Client: What does the starting design look like on its target, a gamma-glutamyl-gamma-aminobutyrate hydrolase family protein from unclassified Chloroflexota?

The target is: MTEVERRPRVALTIGKATTARSLASRRSYVDALERAGAEVVVVEPGDELPADVDALCIAGGPDIAPGRYGESDPGHLAKEPDPPRDELELDAATRAFARDLPVLGICRGFQVLNVARGGKLVLHVDDHEPDDPGGVRAHREVIVRSGSKLAEACGSERLDVNSRHHQAVTEELLGRGLVPTAAVGGLVEAFEATDQRWVLGVQWHPERTAEVSPEARRIFDAFVAAAARTTASAR

The starting minibinder, of 72 residues, is: MTPSEKLKKFFEKKGMNFKDIVKFLKKAYKDDKEVLKILNAFEKEQKKSLLFELYNYLDTLIDKGDKKDLFQ

Modelled complex:
Amino acid sequence: MTEVERRPRVALTIGKATTARSLASRRSYVDALERAGAEVVVVEPGDELPADVDALCIAGGPDIAPGRYGESDPGHLAKEPDPPRDELELDAATRAFARDLPVLGICRGFQVLNVARGGKLVLHVDDHEPDDPGGVRAHREVIVRSGSKLAEACGSERLDVNSRHHQAVTEELLGRGLVPTAAVGGLVEAFEATDQRWVLGVQWHPERTAEVSPEARRIFDAFVAAAARTTASAR
Amino acid sequence: MTPSEKLKKFFEKKGMNFKDIVKFLKKAYKDDKEVLKILNAFEKEQKKSLLFELYNYLDTLIDKGDKKDLFQ
């Protein structure tokens, strides 16, 4: 019998929470991670990734400033860039990779991981946001690559997921060491890193539990399990 | 039907607007300081465009097992 010493500590990088929307959004990430067994450490713009965390989760949020991936944006397609958050999250990803920590990137966080690996973004795509702010856009029967971390985490090679993004990644735009594990209409919906213990990016929002199938949100359980193995190997 | 969809139908059947919904929920969660902090922010802003976000938040709370009898 093995005694449980402590809960894995997960850094959650996310914007400041000052409105109903941002407060509720932060709560949904924290709840998902806590339900999976994590102690959550919220990291906001202006902070650094703590040295004593076992894993990194990068939340959804505003668009990355295009200059961070070497693009100009003469059409002003990037919505409300947040340079302090870009700085926090790109630095946090780099530090987490150097420490071989488990990393989960969600929506914006998926895009941050790609950019941190030298990849780029499509500045705008149509038809990947709900038509109505009160609605849900879904991708049904998304095929997941057999043998991937995503397939293992979800216990399925087919997922129903939500879609709430206007920027995207094609396979040609993936950063170094990232391989696609799910795609919709030529756009990457999930990837993993081949040179890290556990790195997964998903373009959907599994923290919005009413909008995805139960299988598609199991990634939180797998992520926190990977974080728990960080604490075990530190002995 | 999702728990937030069930709540939406319940509130619609009762003829409740956004303000009424927030007041109802504040009574239901009167002893939960974290939930009240978030509901107070919704009450302060009182924007119809936030209704989906409110329902998504409450679905998260119901999924945790709190106040499941709100569907009664």
């Amino acid at each position: 019998m093995t005694e449980v010493e402590r809960r894995p500590r997960v850094a959650l990088t996310i914007g400041k929470a000052t409105t109903a929307r941002s407060l509720a959004s932060r709560r949904s990430y924290v709840d998902a991670l806590e339900r999976a067994g994590a102690e959550v450490v919220v990291v906001e713009p202006g902070d650094e990734l703590p040295a004593d965390v076992d894993a990194l989760c990068i939340a959804g949020g505003p668009d990355i400033a295009p200059g961070r991936y070497g693009e100009s944006d003469p059409g002003h397609l990037a919505k409300e860039p947040d340079p302090p958050r870009d700085e926090l999250e790109l630095d946090a990803a780099t530090r987490a990779f150097a420490r071989d920590l488990p990393v989960l990137g969600i929506c914006r966080g998926f895009q941050v991981l790609n950019v941190a690996r030298g990849g780029k973004l499509v500045l705008h795509v149509d038809d990947h946001e709900p038509d109505d702010p009160g609605g849900v856009r879904a991708h049904r029967e998304v095929i997941v690559r057999s043998g991937s971390k995503l397939a293992e985490a979800c216990g399925s090679e087919r997922l129903d997921v939500n879609s709430r993004h206007h920027q995207a990644v094609t396979e040609e735009l993936l950063g170094r060491g990232l391989v696609p594990t799910a795609a919709v209409g030529g756009l990457v919906e999930a990837f993993e890193a081949t040179d890290q213990r556990w790195v997964l990016g998903v373009q959907w929002h599994p923290e919005r539990t009413a909008e995805v199938s139960p299988e598609a949100r199991r990634i939180f359980d797998a992520f926190v399990a990977a974080a728990a193995r960080t604490t075990a190997s530190a002995r | 039907m999702t728990p937030s969809e069930k709540l939406k139908k319940f509130f619609e059947k009762k003829g409740m607007n956004f303000k009424d919904i927030v007041k109802f929920l504040k009574k239901a969660y009167k002893d939960d300081k974290e939930v009240l902090k978030i509901l107070n922010a919704f009450e302060k802003e009182q924007k119809k465009s936030l209704l989906f976000e409110l329902y998504n938040y409450l679905d998260t709370l119901i999924d945790k097992g709190d106040k499941k009898d709100l569907f009664q």

Consultant: All structures and outcomes here are computed, not measured. In binder helix 3, I38, A41, F42 and E45 cover a target patch around A20 and A24, while E34 pairs with target R27. Helix 4 supplies further salt bridges: E53 to target R21, D63 to target R35 and R217, and K64 to target D31.

Client: Round 1 makes F to I at position 42 and E to D at position 45. What happens?

Consultant: F42 rests on target A20 and A24; E45 touches target T19 and hydrogen-bonds to A20's backbone. The modelled interface deteriorates sharply, so the start remains the running best. No reliable pose emerges; perhaps the smaller side chains cannot reach that patch.

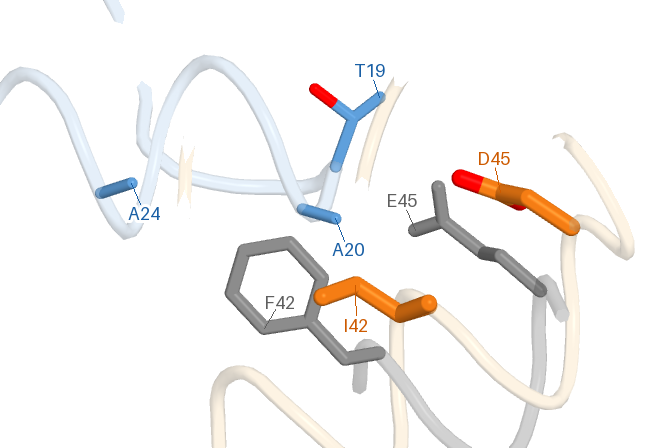
Substitutions at positions 42 and 45 near target T19, A20 and A24, with old side chains gray, new ones orange and target residues blue. Dashes in these pictures mark polar contacts in a single prediction; a bond that most other predictions lack is treated as absent in the text.

Client: And round 2, S to V at position 4?

Consultant: S4, in helix 1, has no consistent target contact. The modelled interface improves, and valine is carried forward. V4 and P3 now meet target A210, suggesting that a small nonpolar contact helps anchor helix 1.

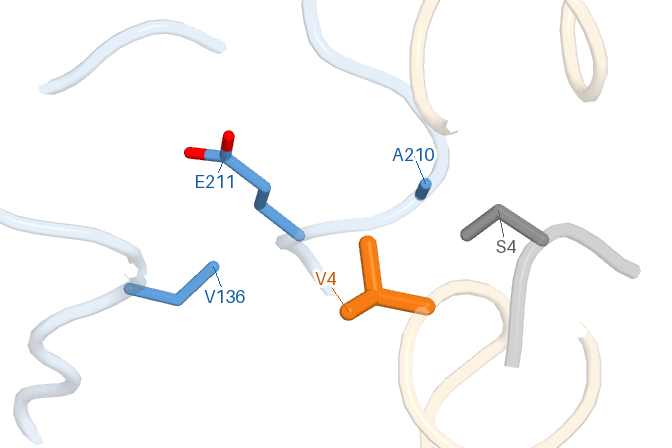
S to V at position 4 near target A210, with the old binder overlaid on the new pose.

Client: Round 3 pairs E to Q at position 34 with N to H at position 56.

Consultant: E34 only grazes target R27 here, while N56 lies against target R208 and hydrogen-bonds to A210's backbone. The modelled interface deteriorates greatly, and both are dropped. The binder cannot be placed confidently. Histidine may fit asparagine's site poorly, but neither substitution is isolated.

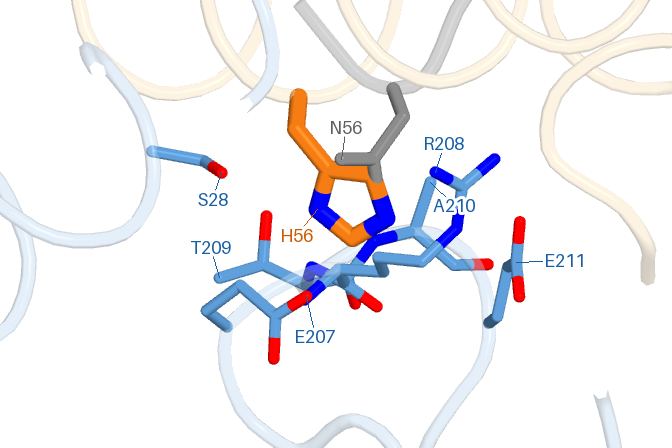
N to H at position 56 near target R208 and A210, overlaid on the earlier pose.

Client: What of round 4, E to D at position 53 and D to Q at position 59?

Consultant: E53 forms salt bridges with target R21 and R208; D59 hydrogen-bonds to target T209 and A210. The modelled interface improves, giving a new running best. D53 keeps both bridges, Q59 trades hydrogen bonds for packing, and binder S49's backbone bonds to target R21. The shorter acid may draw helix 4 closer, though either substitution could be responsible.

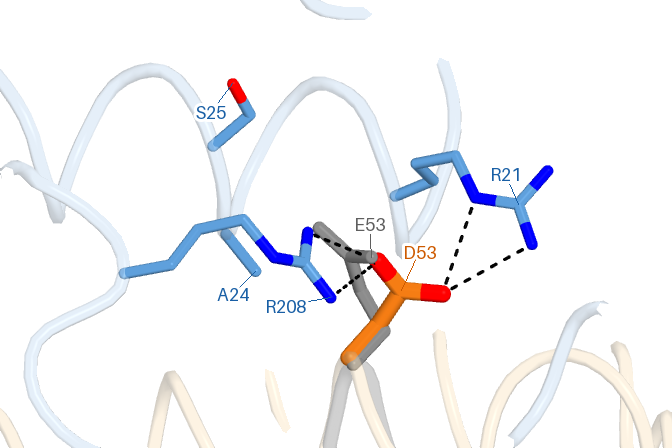
E to D at position 53, with target R21 and R208.

Client: Round 5 tries V to F at position 4 and E to F at position 45.

Consultant: V4 touches target A210 and shares a backbone hydrogen bond with it; E45 bonds to target A20's backbone. The modelled interface deteriorates severely, so neither stays. There is no trustworthy pose. Phenylalanine cannot supply glutamate's hydrogen bond, and either ring might crowd its site.

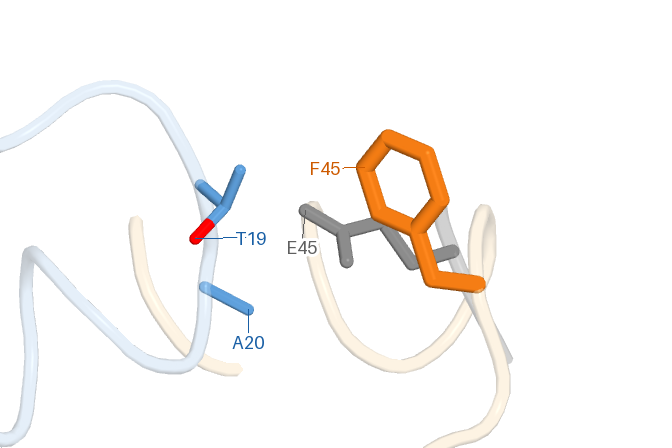
E to F at position 45 near target T19 and A20, overlaid on the earlier pose.

Client: Round 6 has V to E at position 4 and N to D at position 40.

Consultant: V4 sits on target A210; N40, in helix 3, has no lasting partner. The modelled interface deteriorates, and the running best stands. E4 keeps the contacts and adds target V136, so contacts alone do not explain the decline.

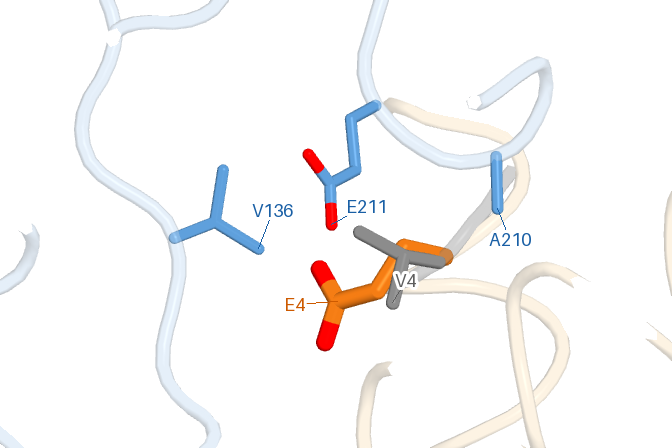
V to E at position 4, with target V136, A210 and E211.

Client: How about round 7, S to K at position 49 and D to P at position 53?

Consultant: S49's backbone bonds to target R21, and D53 bridges target R21 and R208. The modelled interface deteriorates steeply, and the pair is discarded. Both new residues merely brush the target. Proline removes the charge and probably distorts helix 4.

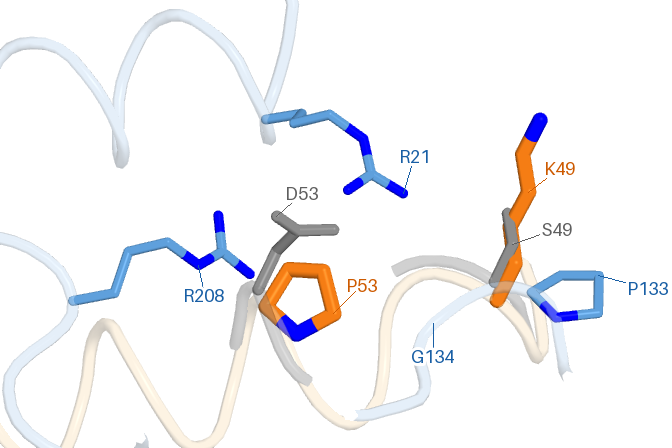
Substitutions at positions 49 and 53, with target R21, G134 and R208.

Client: Round 8 combines V to S at position 4 with F to A at position 52.

Consultant: V4 holds target A210, and F52, in helix 4, covers the target's G134 to V136 loop. The modelled interface improves greatly; both are kept. S4 retains valine's contacts, while A52 makes a backbone hydrogen bond with target G134. Removing the ring plausibly lets the backbones meet, although its effect is not isolated.

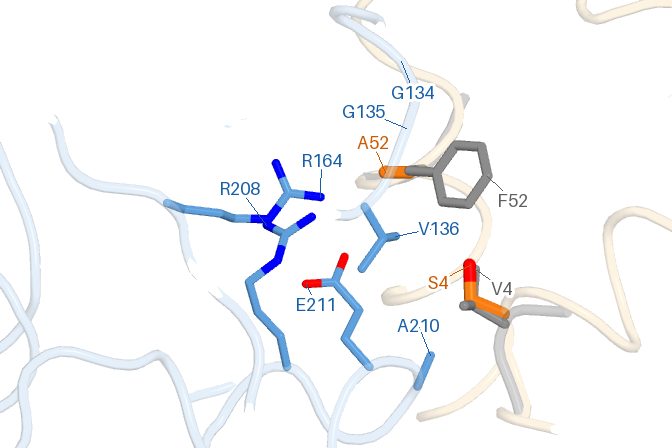
Substitutions at positions 4 and 52, with target G134, G135 and A210.

Client: Round 9 brings A to G at position 41 and A to V at position 52.

Consultant: A41 touches target A20, and A52 has that backbone bond. Here the modelled interface deteriorates heavily, so both alanines remain. G41 hardly reaches the target, and V52 touches target G134 without the bond. Branched valine may hold the loop away, and glycine may loosen helix 3.

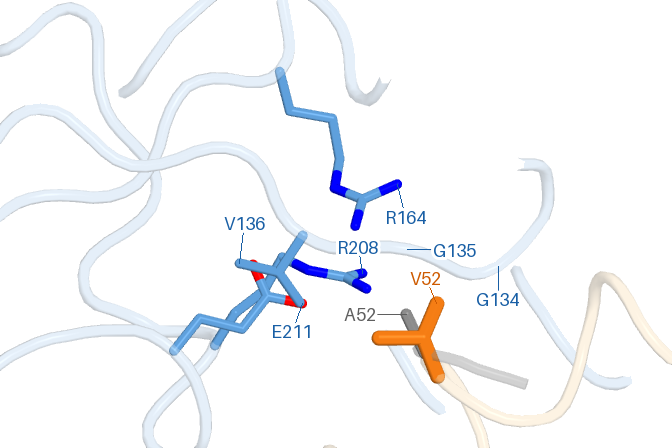
A to V at position 52, with target G134, G135 and V136.

Client: And K to D at position 47, in round 10?

Consultant: K47 lies in a binder loop without a steady target partner. The modelled interface is essentially unchanged, and lysine stays. D47 has no partner either, which may be why reversing the charge matters little.

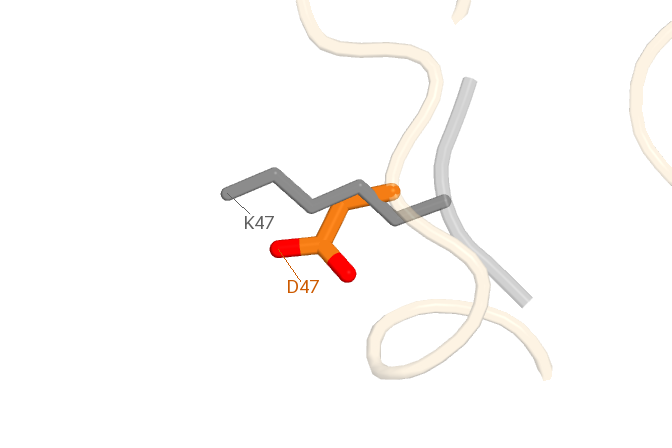
K to D at position 47, with no target residue close enough to draw.

Client: Round 11 makes L to V at position 51 and D to N at position 53.

Consultant: L51 skims target G134, while D53 pairs with target R21 and R208. The modelled interface deteriorates by a wide margin; neither is adopted. V51 still skims the loop, and N53 hydrogen-bonds to target R21 but loses both salt bridges. Since asparagine is similar in size, lost charge is the likely cause.

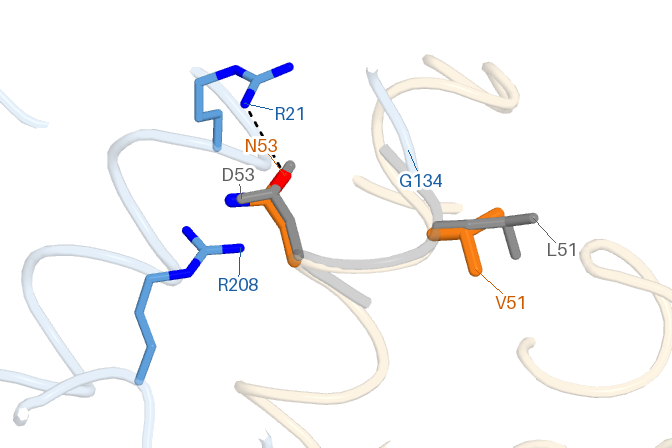
Substitutions at positions 51 and 53, with target R21, G134 and R208.

Client: Round 12 makes V to A at position 35 and Q to N at position 46.

Consultant: Neither V35, in helix 3, nor Q46, in the following loop, steadily contacts the target. The modelled interface improves, and this becomes the running best. The new residues make no steady contact either, but binder E34 regains its salt bridge with target R27, so the benefit may be indirect.

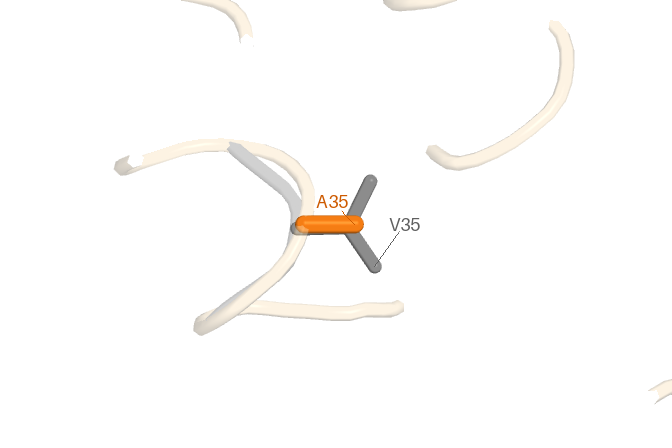
V to A at position 35, with no target residue close enough to draw.

Client: What does round 13 show, with D to E at position 63?

Consultant: D63 pairs with target R217. The modelled interface holds level, so aspartate remains. The longer E63 also reaches target R35 and T209, yet those extra contacts bring no evident benefit.

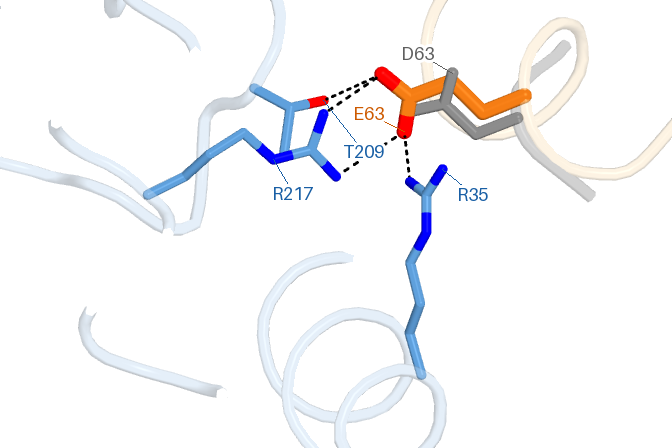
D to E at position 63, with target R35, T209 and R217.

Client: Round 14 joins A to K at position 41 and K to R at position 64.

Consultant: A41 meets target A20; K64 bridges to target D31, close to the like-charged target R27. The modelled interface deteriorates, and both are set aside. K41 adds target T18 and L23, and R64 keeps the bridge, but binder P3 and S4 lose target A210. The long lysine may shift the binder.

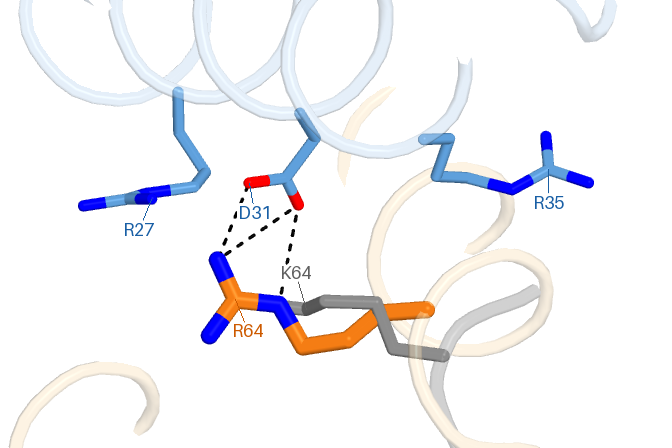
K to R at position 64, with target R27, D31 and R35.

Client: Round 15 is D to I at position 63.

Consultant: D63's partner is again target R217. The modelled interface stays about the same, as the running best is left in place. I63 leans on target R35 and T209, suggesting the salt bridge is replaceable.

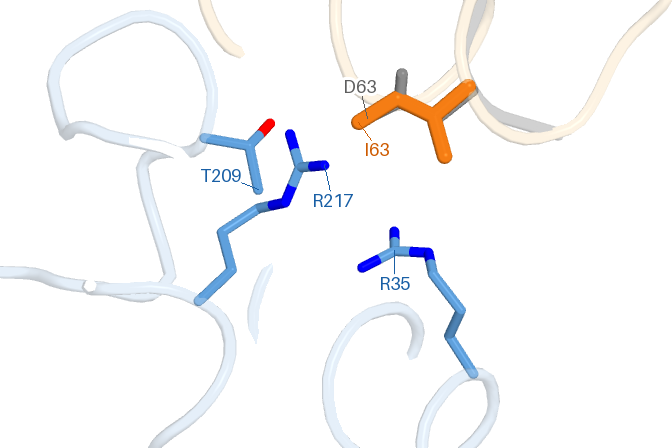
D to I at position 63, with target R35, T209 and R217.

Client: Round 16 takes K to R at position 64 alone.

Consultant: K64 pairs with target D31. The modelled interface is little changed, and lysine is retained. R64 preserves the bridge, which points to position 41 as the likely problem in round 14.

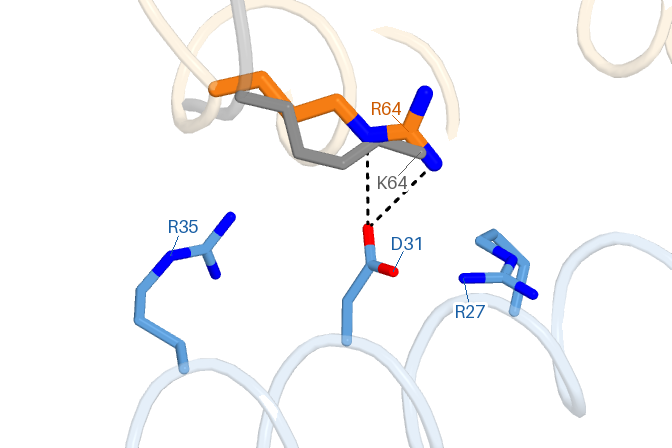
K to R at position 64, beside target R27 and D31.

Client: And round 17, D to A at position 63?

Consultant: This removes the acid facing target R217. The modelled interface neither improves nor deteriorates appreciably, and D63 stays. A63 has no steady contact, so this side chain apparently contributes little.

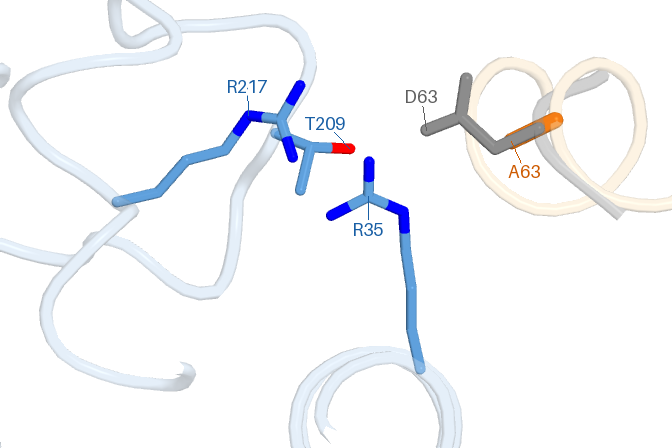
D to A at position 63, with target R35, T209 and R217.

Client: Round 18 tries P to W at position 3 and E to W at position 5.

Consultant: P3 rests on target A210, and E5 forms a salt bridge with target R140. The modelled interface deteriorates, so neither is kept. Neither tryptophan finds a stable contact, and binder S4 loses target A210. Their bulk may displace helix 1.

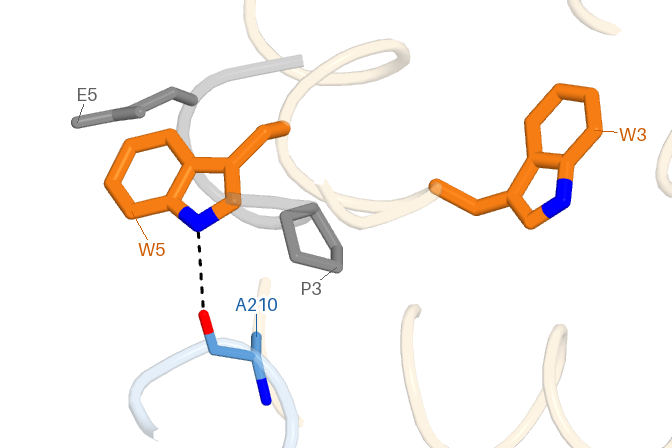
Tryptophan substitutions at positions 3 and 5 with target A210, the old binder overlaid on the new pose.

Client: Which design is best overall?

Consultant: That of round 12, whose modelled interface is confident and far better than the start's. It carries A35, N46, A52, D53 and Q59: MTPSEKLKKFFEKKGMNFKDIVKFLKKAYKDDKEALKILNAFEKENKKSLLADLYNYLQTLIDKGDKKDLFQ

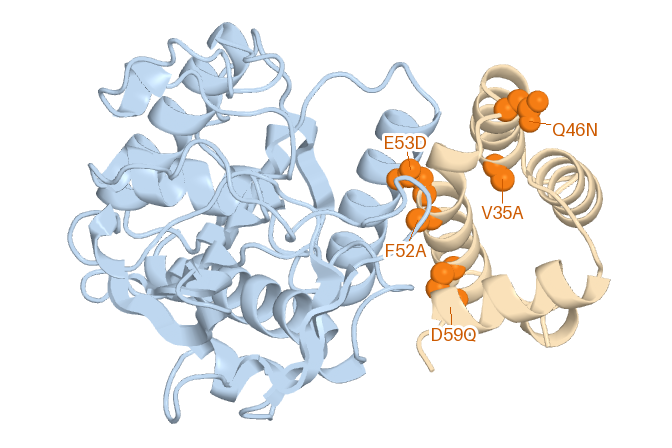
The final complex, with the target pale blue, the binder pale orange and side chains differing from the start as orange spheres.

Client: So what does this target want from a binder?

Consultant: The predictions favor an acid at position 53 for target R21 and R208, and a small residue at 52 whose backbone can meet target G134. They favor keeping nonpolar I38, A41, F42 and Y57 against the target helix around A20 and A24, with E45 and N56 hydrogen-bonding to target backbone. Helix 1 appears to suit compact residues beside target A210 and an acid facing target R140.

Positions 47 and 63 tolerate the changes tried, and 64 accepts lysine or arginine. Though mostly inferred from paired substitutions, the things to avoid are an uncharged residue at 53, larger side chains at 41 or 52, and aromatic bulk at positions 3 to 5.